# Designing a minibinder for the ancillary SecYEG translocon subunit

The target is the ancillary SecYEG translocon subunit from Gammaproteobacteria.

Target sequence: MEDLSEEERLEALHRWWKTNKQSAFLGVLLGLAMVGAWNMWQNNRRGTVEQASNLYQQLLKASEARQTDPALKLSERLIEQYGSTSYAEYARLFLAKAKADKGDLAGAKQALEQALAKSHDDNLKALARLRLGRALLAGGETDVALKLIEPVTEQQTGKLAGLYEELKGDLYAAAKRPADARLAYGKAKELGENSPLLELKLNDLPGTAN

Starting binder sequence: MKWSKKSYEIIVESLEKLKKNGVVTEERIKNLLEKYINSDLSEMFKALNSILIFDDGEEGKEILAEMMKKLKKLR

Predicted complex (target, then binder):
């Protein structure tokens, strides 16, 4: 085993540095660039979510105060500028409501279609789908609404199961299928929908004895 | 208008209650009345279902049910 003198080891290190300093410098620069890019990416994501959260709180306040024009503008801004955040997913439902409040049912339907298509939250999907089905019915698109709603399982509806069955009843009634409508309204009642409006709809079905 | 004065009063009263409960806006009420006041009452009833698109609670349904009961008594 050759034992190099301290001078010989220092000379080897210096020669190594002369030969490899450009590669070592490049590696340090790439490492710093990757850390810098990671930090910028993290800060940008954090700042974006905080900005979206702030806008969403303003949207909640505008909606609660029933200020349709601010709610519409805040919803559009969240969707356009913060589309990668979960706040944009909720904002599509607020946009749909704001458009309906202005009488733009076509725009409301379109916003609900986007909310259903782009959401990653099963509860948000269930709500968007329910409201889209109601909007389709209101627009006279009963067959489209039935294709949307009929295949939905009770598990997919979550806490909205009774409202889904009431909507099915409405759709079957509009499609002139009173027997199916009666069964769906009955199931909605079993699931906790006890409104007087549901009773009136059930009693108005053809073939109902009173 | 094609509606009786009593039917108009019942519908407007119910729409104001819906507004008070946050179910419908003043702008929506105005648009509904402008569009349907010269239509048959049945067309207005169909249009009122569009108000419930976003009402997942009981307040809107109760107000509309009361309206329908009052209107049925006029027939």
């Amino acid at each position: 085993m050759e034992d190099l003198s301290e001078e010989e080891r220092l000379e080897a290190l210096h020669r190594w540095w002369k030969t490899n300093k450009q590669s070592a410098f490049l590696g340090v620069l790439l490492g710093l660039a990757m850390v810098g890019a990671w930090n910028m990416w993290q800060n940008n994501r954090r700042g974006t979510v905080e900005q979206a959260s702030n806008l969403y709180q303003q949207l909640l306040k505008a909606s609660e105060a029933r200020q349709t024009d601010p709610a519409l503008k805040l919803s559009e801004r969240l969707i356009e500028q913060y589309g990668s955040t979960s706040y944009a997913e909720y904002a599509r439902l607020f946009l749909a409501k704001a458009k309906a409040d202005k009488g733009d049912l076509a725009g409301a339907k379109q916003a609900l279609e986007q909310a259903l298509a782009k959401s990653h939250d099963d509860n948000l999907k269930a709500l968007a789908r329910l409201r889209l089905g109601r909007a389709l019915l209101a627009g006279g698109e009963t067959d489209v609404a039935l294709k949307l709603i009929e295949p939905v399982t009770e598990q997919q509806t979550g806490k909205l199961a009774g409202l889904y069955e009431e909507l099915k009843g409405d759709l079957y009634a509009a499609a002139k299928r009173p027997a199916d409508a009666r069964l769906a309204y009955g199931k909605a009642k079993e699931l906790g929908e006890n409104s007087p409006l549901l009773e009136l709809k059930l009693n108005d079905l053809p073939g109902t004895a009173n | 208008m094609k509606w009786s004065k009593k039917s108009y009063e019942i519908i407007v009263e119910s729409l104001e209650k819906l507004k008070k409960n946050g179910v419908v806006t003043e702008e929506r009420i105005k648009n509904l009345l402008e569009k349907y006041i010269n239509s048959d009452l049945s067309e207005m009833f169909k249009a009122l279902n569009s108000i419930l698109i976003f009402d997942d609670g009981e307040e809107g349904k109760e107000i509309l049910a009361e309206m329908m009961k009052k209107l049925k008594k006029l027939r």

All structures and outcomes here are computed predictions, and none has been checked by experiment.

## The loop between binder helices 3 and 4

Q: What does the loop mutation I53D do to the starting design?

A: The candidate ranks worse, so the start remains the running best. Binder I53 rests against target R131, R134 and A135, and its backbone hydrogen-bonds to R134. Aspartate keeps only the R134 contacts, and binder T25 loses its hydrogen bond to the backbone of target D101. Despite the nearby arginines, a nonpolar fit seems to matter more here than an opposite charge.

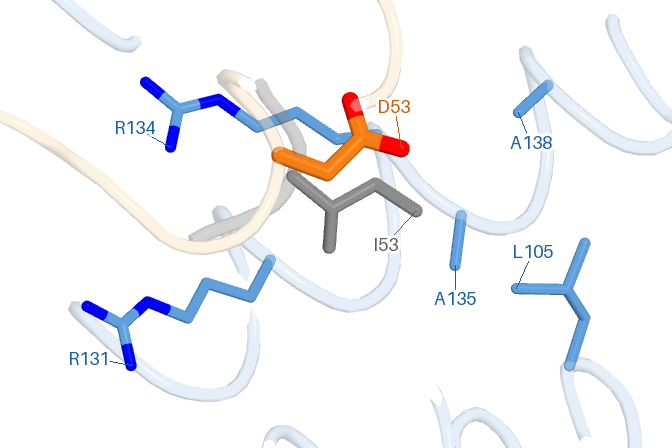
I53D beside target L105, R131, R134, A135 and A138, with the old side chain gray, the new one orange and target residues blue. Throughout, dashed lines are the polar contacts of just the one model drawn; the text counts only contacts that most of the models share.

Q: How does D55Y, in the same loop, compare?

A: It ranks better and is carried forward. Aspartate and tyrosine both merely graze target R134, so direct contacts do not explain the gain. The effect may be indirect: binder L52 gains a backbone hydrogen bond to target R134, and binder E62 now meets target P196.

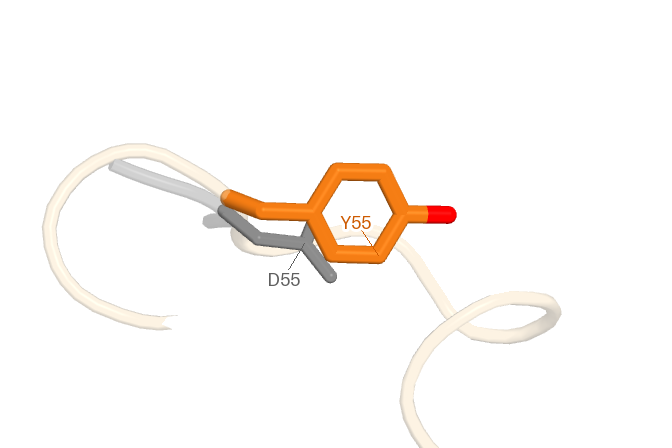
D55Y, with no target residue near enough to draw.

## The loop between binder helices 1 and 2

Q: What happens when V23F puts an aromatic ring in this loop?

A: The design ranks far worse. Neither residue holds a lasting contact with the target, so the interface offers no explanation.

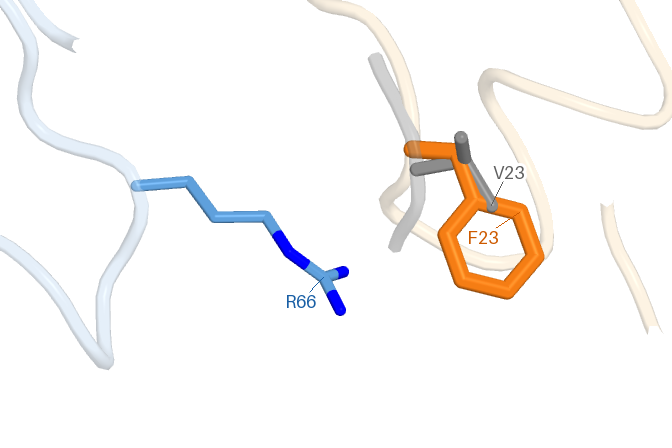
V23F shown with target R66.

Q: And V24Y, one position along?

A: This candidate ranks worse. Neither side chain engages the target steadily. Elsewhere, binder N31 loses its hydrogen bond to the backbone of target K102, while binder L52 gains contact with target L197. The larger residue may shift how the binder sits.

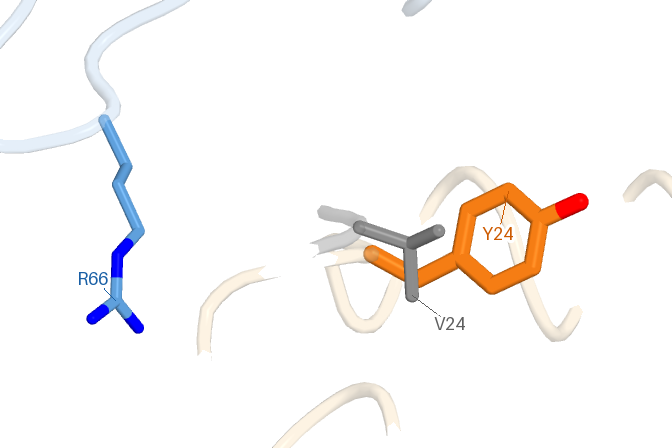
V24Y shown with target R66.

## Binder helices 4 and 2

Q: How does A65M, a longer side chain on helix 4, fare?

A: It ranks far worse. Alanine sits against target P196 and L197, whereas methionine leaves P196 and lies across L197, L200 and K201. Binder E62 also leaves target P196, and the salt bridges from binder E27 to target K102 and binder K72 to target D204 break. The added bulk probably disturbs a close fit.

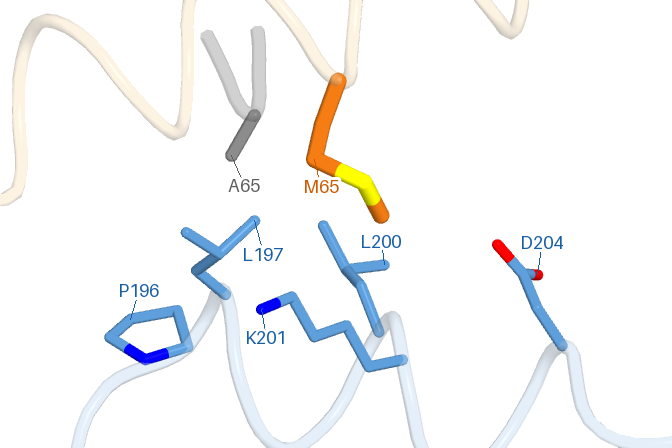
A65M with target P196, L197, L200, K201 and D204.

Q: What follows from E27I, which removes a charge from helix 2?

A: The result ranks better, making D55Y+E27I the running best. Glutamate forms a salt bridge with target K102, while isoleucine leans against that lysine instead. Lysine has a long nonpolar stem, and covering it may be worth more than pairing with its charged tip.

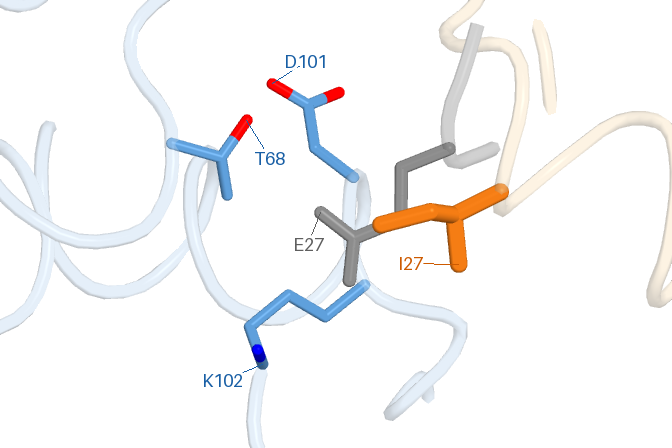
E27I with target T68, D101 and K102.

## Around the end of binder helix 1

Q: Where does N21H, on helix 1, place the design?

A: It ranks worse than the running best. Asparagine and histidine alike only brush target R66, which leaves the drop unexplained.

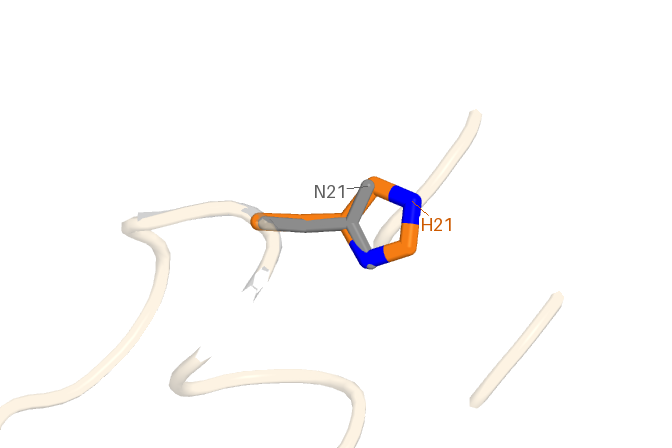
N21H, with no target residue within drawing range.

Q: What about G22Y, in the adjoining loop?

A: The ranking is about the same, and glycine stays. Tyrosine turns a glancing touch with target R66 into real packing, but the binder also adopts a different pose. The added contact brings no evident net benefit.

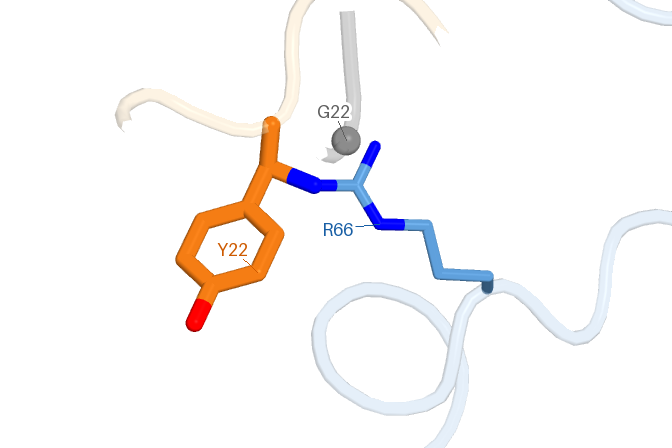
G22Y shown with target R66.

## The target surfaces around R134 and L200

Q: Does I53V, which shortens a binder loop side chain by one carbon, matter?

A: Yes, it ranks worse. Valine still touches target R131, R134 and A135 and keeps the backbone hydrogen bond, while binder D56 gains a salt bridge with target R131. These contacts do not explain the loss, though valine may fill the space less completely.

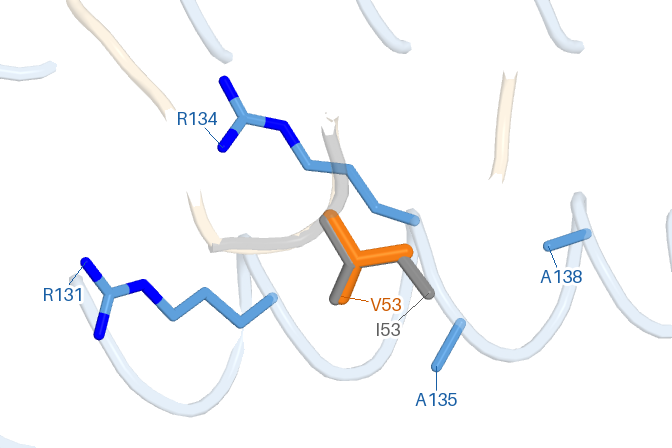
I53V with target R131, R134, A135 and A138.

Q: How does helix 4 respond to the branched side chain of A65I?

A: The candidate ranks far worse. Isoleucine retains target P196 and L197 and adds L200. However, binder R28 loses target L105, binder D56 loses target L163, and binder K61 loses its salt bridge with target E166. As with methionine, a larger residue here seems to cost contacts across the interface.

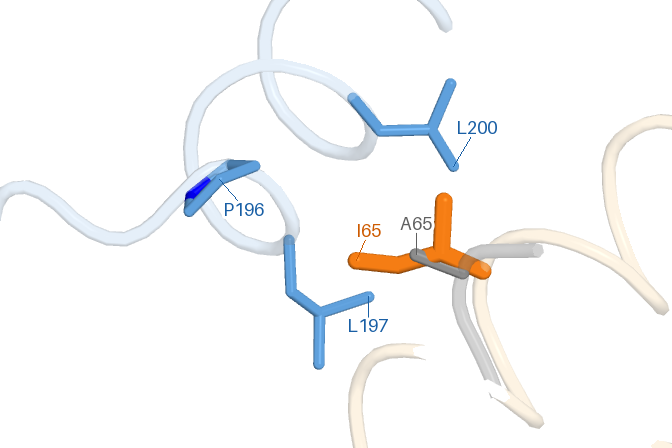
A65I with target P196, L197 and L200.

Q: What is the effect of K72L, farther along helix 4?

A: It ranks about level and is not kept. Lysine's salt bridge with target D204 disappears, and leucine finds no stable partner. That bridge apparently contributes little, as is common for charge pairs exposed to water.

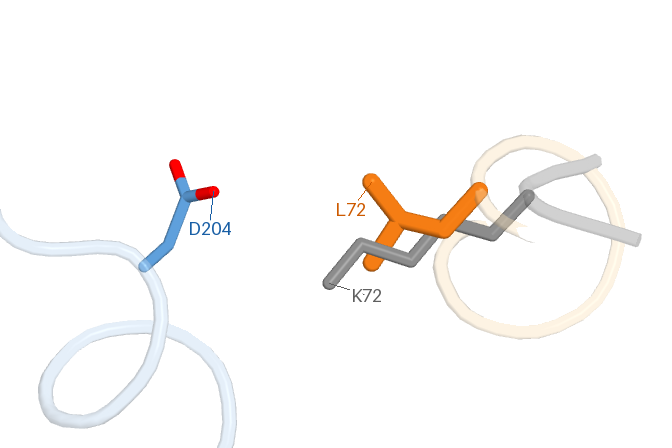
K72L shown with target D204.

Q: Back in the binder loop, how does I53E do?

A: It ranks far worse. Isoleucine nestles against target R131, R134 and A135, but with glutamate the binder cannot be placed reliably, so no new contacts can be read. Together with I53D, this suggests that an acidic group is a poor substitute for nonpolar packing here.

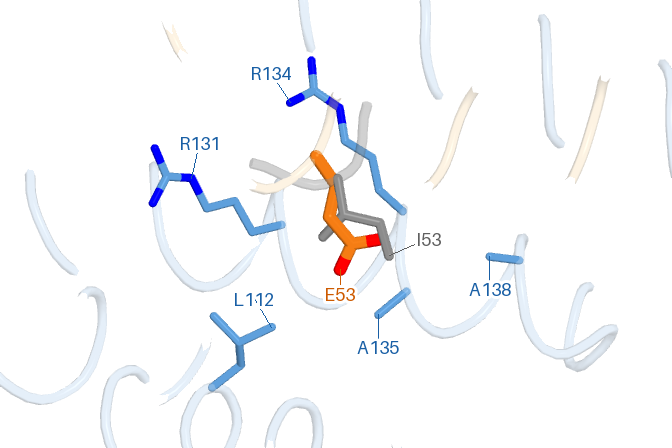
I53E with target L112, R131, R134, A135 and A138.

## The target surfaces around D101 and R134

Q: What comes of reversing a charge on helix 2 with R28E?

A: The design ranks far worse. Arginine lies against target L105, whereas glutamate forms a salt bridge with target R66 and sits near the negative target D101. Binder V23 and T25 also pick up target R66, but T25 loses its hold on target D101 and binder I27 leaves target K102. Repulsion from D101, perhaps with attraction to R66, appears to pull this region out of place.

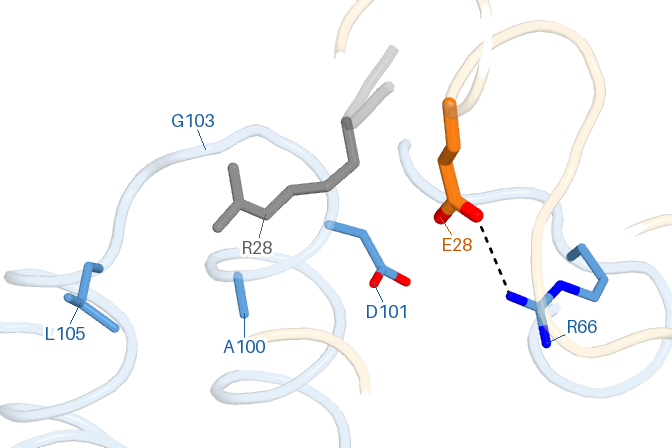
R28E with target R66, A100, D101, G103 and L105.

Q: How does L52V, at the end of helix 3, compare?

A: Valine ranks worse. The backbone hydrogen bond to target R134 survives, but binder R28 loses contact with target L105. Valine is generally less comfortable in helices than leucine, so the cause may lie in the binder's own shape.

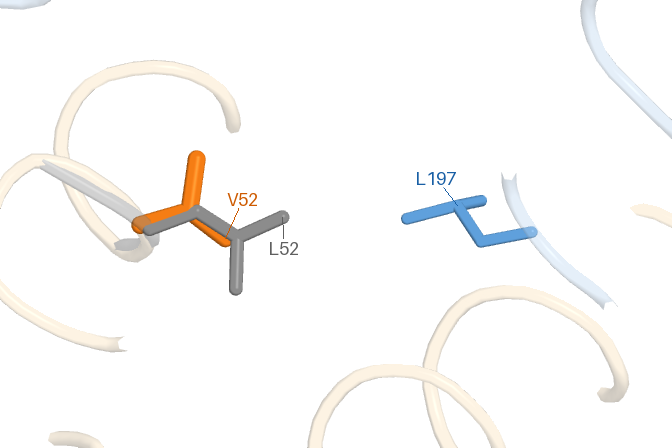
L52V shown with target L197.

Q: What does the flexible, nonpolar side chain of I53M do in the neighboring loop?

A: This mutation ranks far worse. Methionine keeps the backbone hydrogen bond and the packing with target R134 and A135, but loses R131. Binder D56 gains a salt bridge to target R131, while binder R28 leaves target L105. With aspartate, valine and glutamate also behind, the site appears to favor isoleucine's particular shape as well as its nonpolar character.

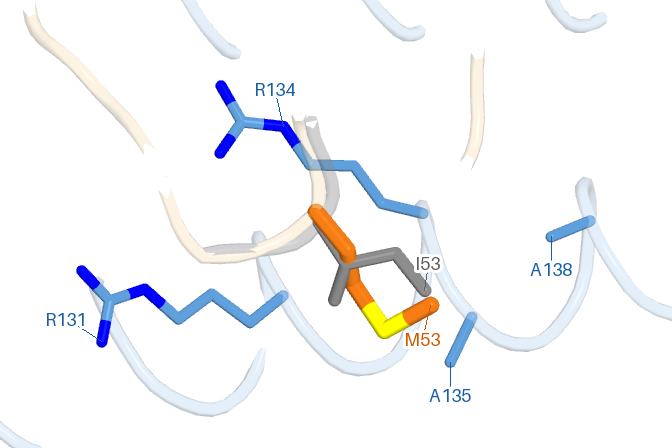
I53M with target R131, R134, A135 and A138.

## Binder helix 4 and the target surface around L200

Q: Does M68V, on helix 4, change the ranking?

A: It is essentially unchanged, so methionine stays. Valine settles against target L200, which methionine only skims. The closer contact may be too modest to matter, or may be offset by valine's lower preference for helices.

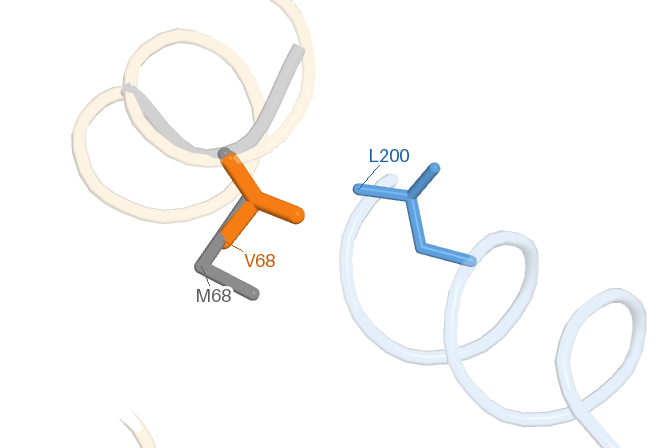
M68V shown with target L200.

Q: What happens with K72Y on the same helix?

A: The candidate ranks better and becomes the running best. Tyrosine replaces the salt bridge to target D204 with a hydrogen bond and also lies against target L200. Binder F45 gains contact with target K201 and D204, and binder N49 with target L137, although binder R28 loses target L105 and binder I53 loses target R131. Since leucine makes no difference here, the benefit plausibly comes from tyrosine's reach and polar tip rather than from removing the charge.

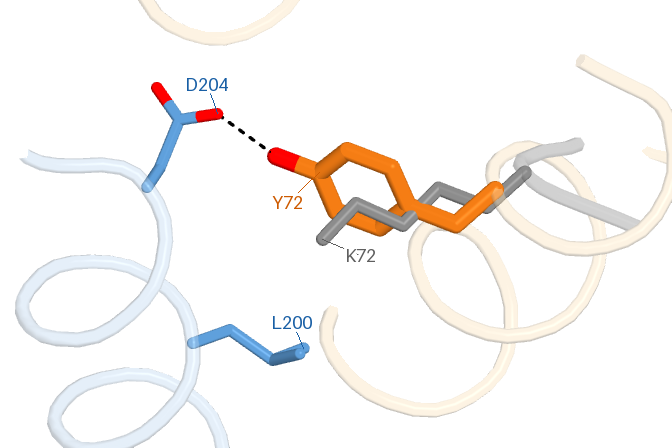
K72Y with target L200 and D204.

## The whole interface

The overall best is D55Y+E27I+K72Y. It ranks far better than the start, and its interface is predicted with confidence.

Final binder sequence: MKWSKKSYEIIVESLEKLKKNGVVTEIRIKNLLEKYINSDLSEMFKALNSILIFYDGEEGKEILAEMMKKLYKLR

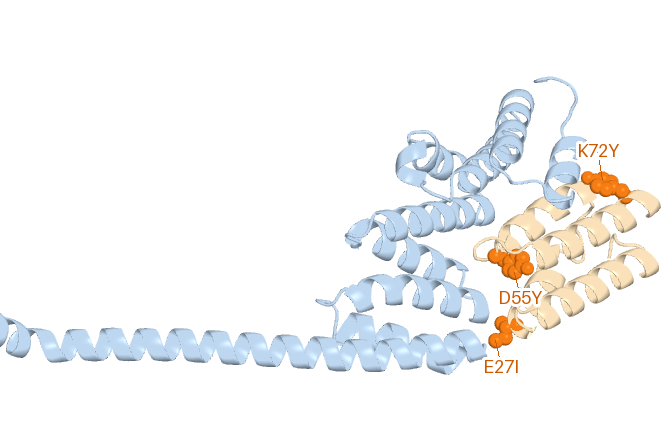
The final complex, with the target pale blue, the binder pale orange and the side chains of D55Y+E27I+K72Y as orange spheres.

## What this target wants from a binder

The predictions favor a closely fitted nonpolar loop. Binder I53 sits against target R134, A135 and A138 and outranks every replacement tried. Binder F54, which no candidate alters, lies among target A96, K97, A100, A108, L112 and R131. Target R134 also takes backbone hydrogen bonds from binder L52 and I53 and a salt bridge from binder D56. Leucine is preferred to valine at binder position 52, and tyrosine to aspartate at 55, possibly for indirect reasons.

Along helix 4, binder K61, E62, L64, A65 and K69 cover target S195, P196, L197 and L200. The predictions favor a small alanine at binder position 65 and a tyrosine at 72 that combines packing with a hydrogen bond to target D204. Around target D101 and K102, they favor keeping the hydrogen bond from binder T25, with a nonpolar isoleucine at binder position 27 and arginine at 28.

The predictions argue against acidic residues at binder positions 28 and 53, added bulk at 65, aromatic rings at 23 and 24, and histidine at 21. A new local contact is not enough to lift the ranking, especially when established contacts are lost elsewhere.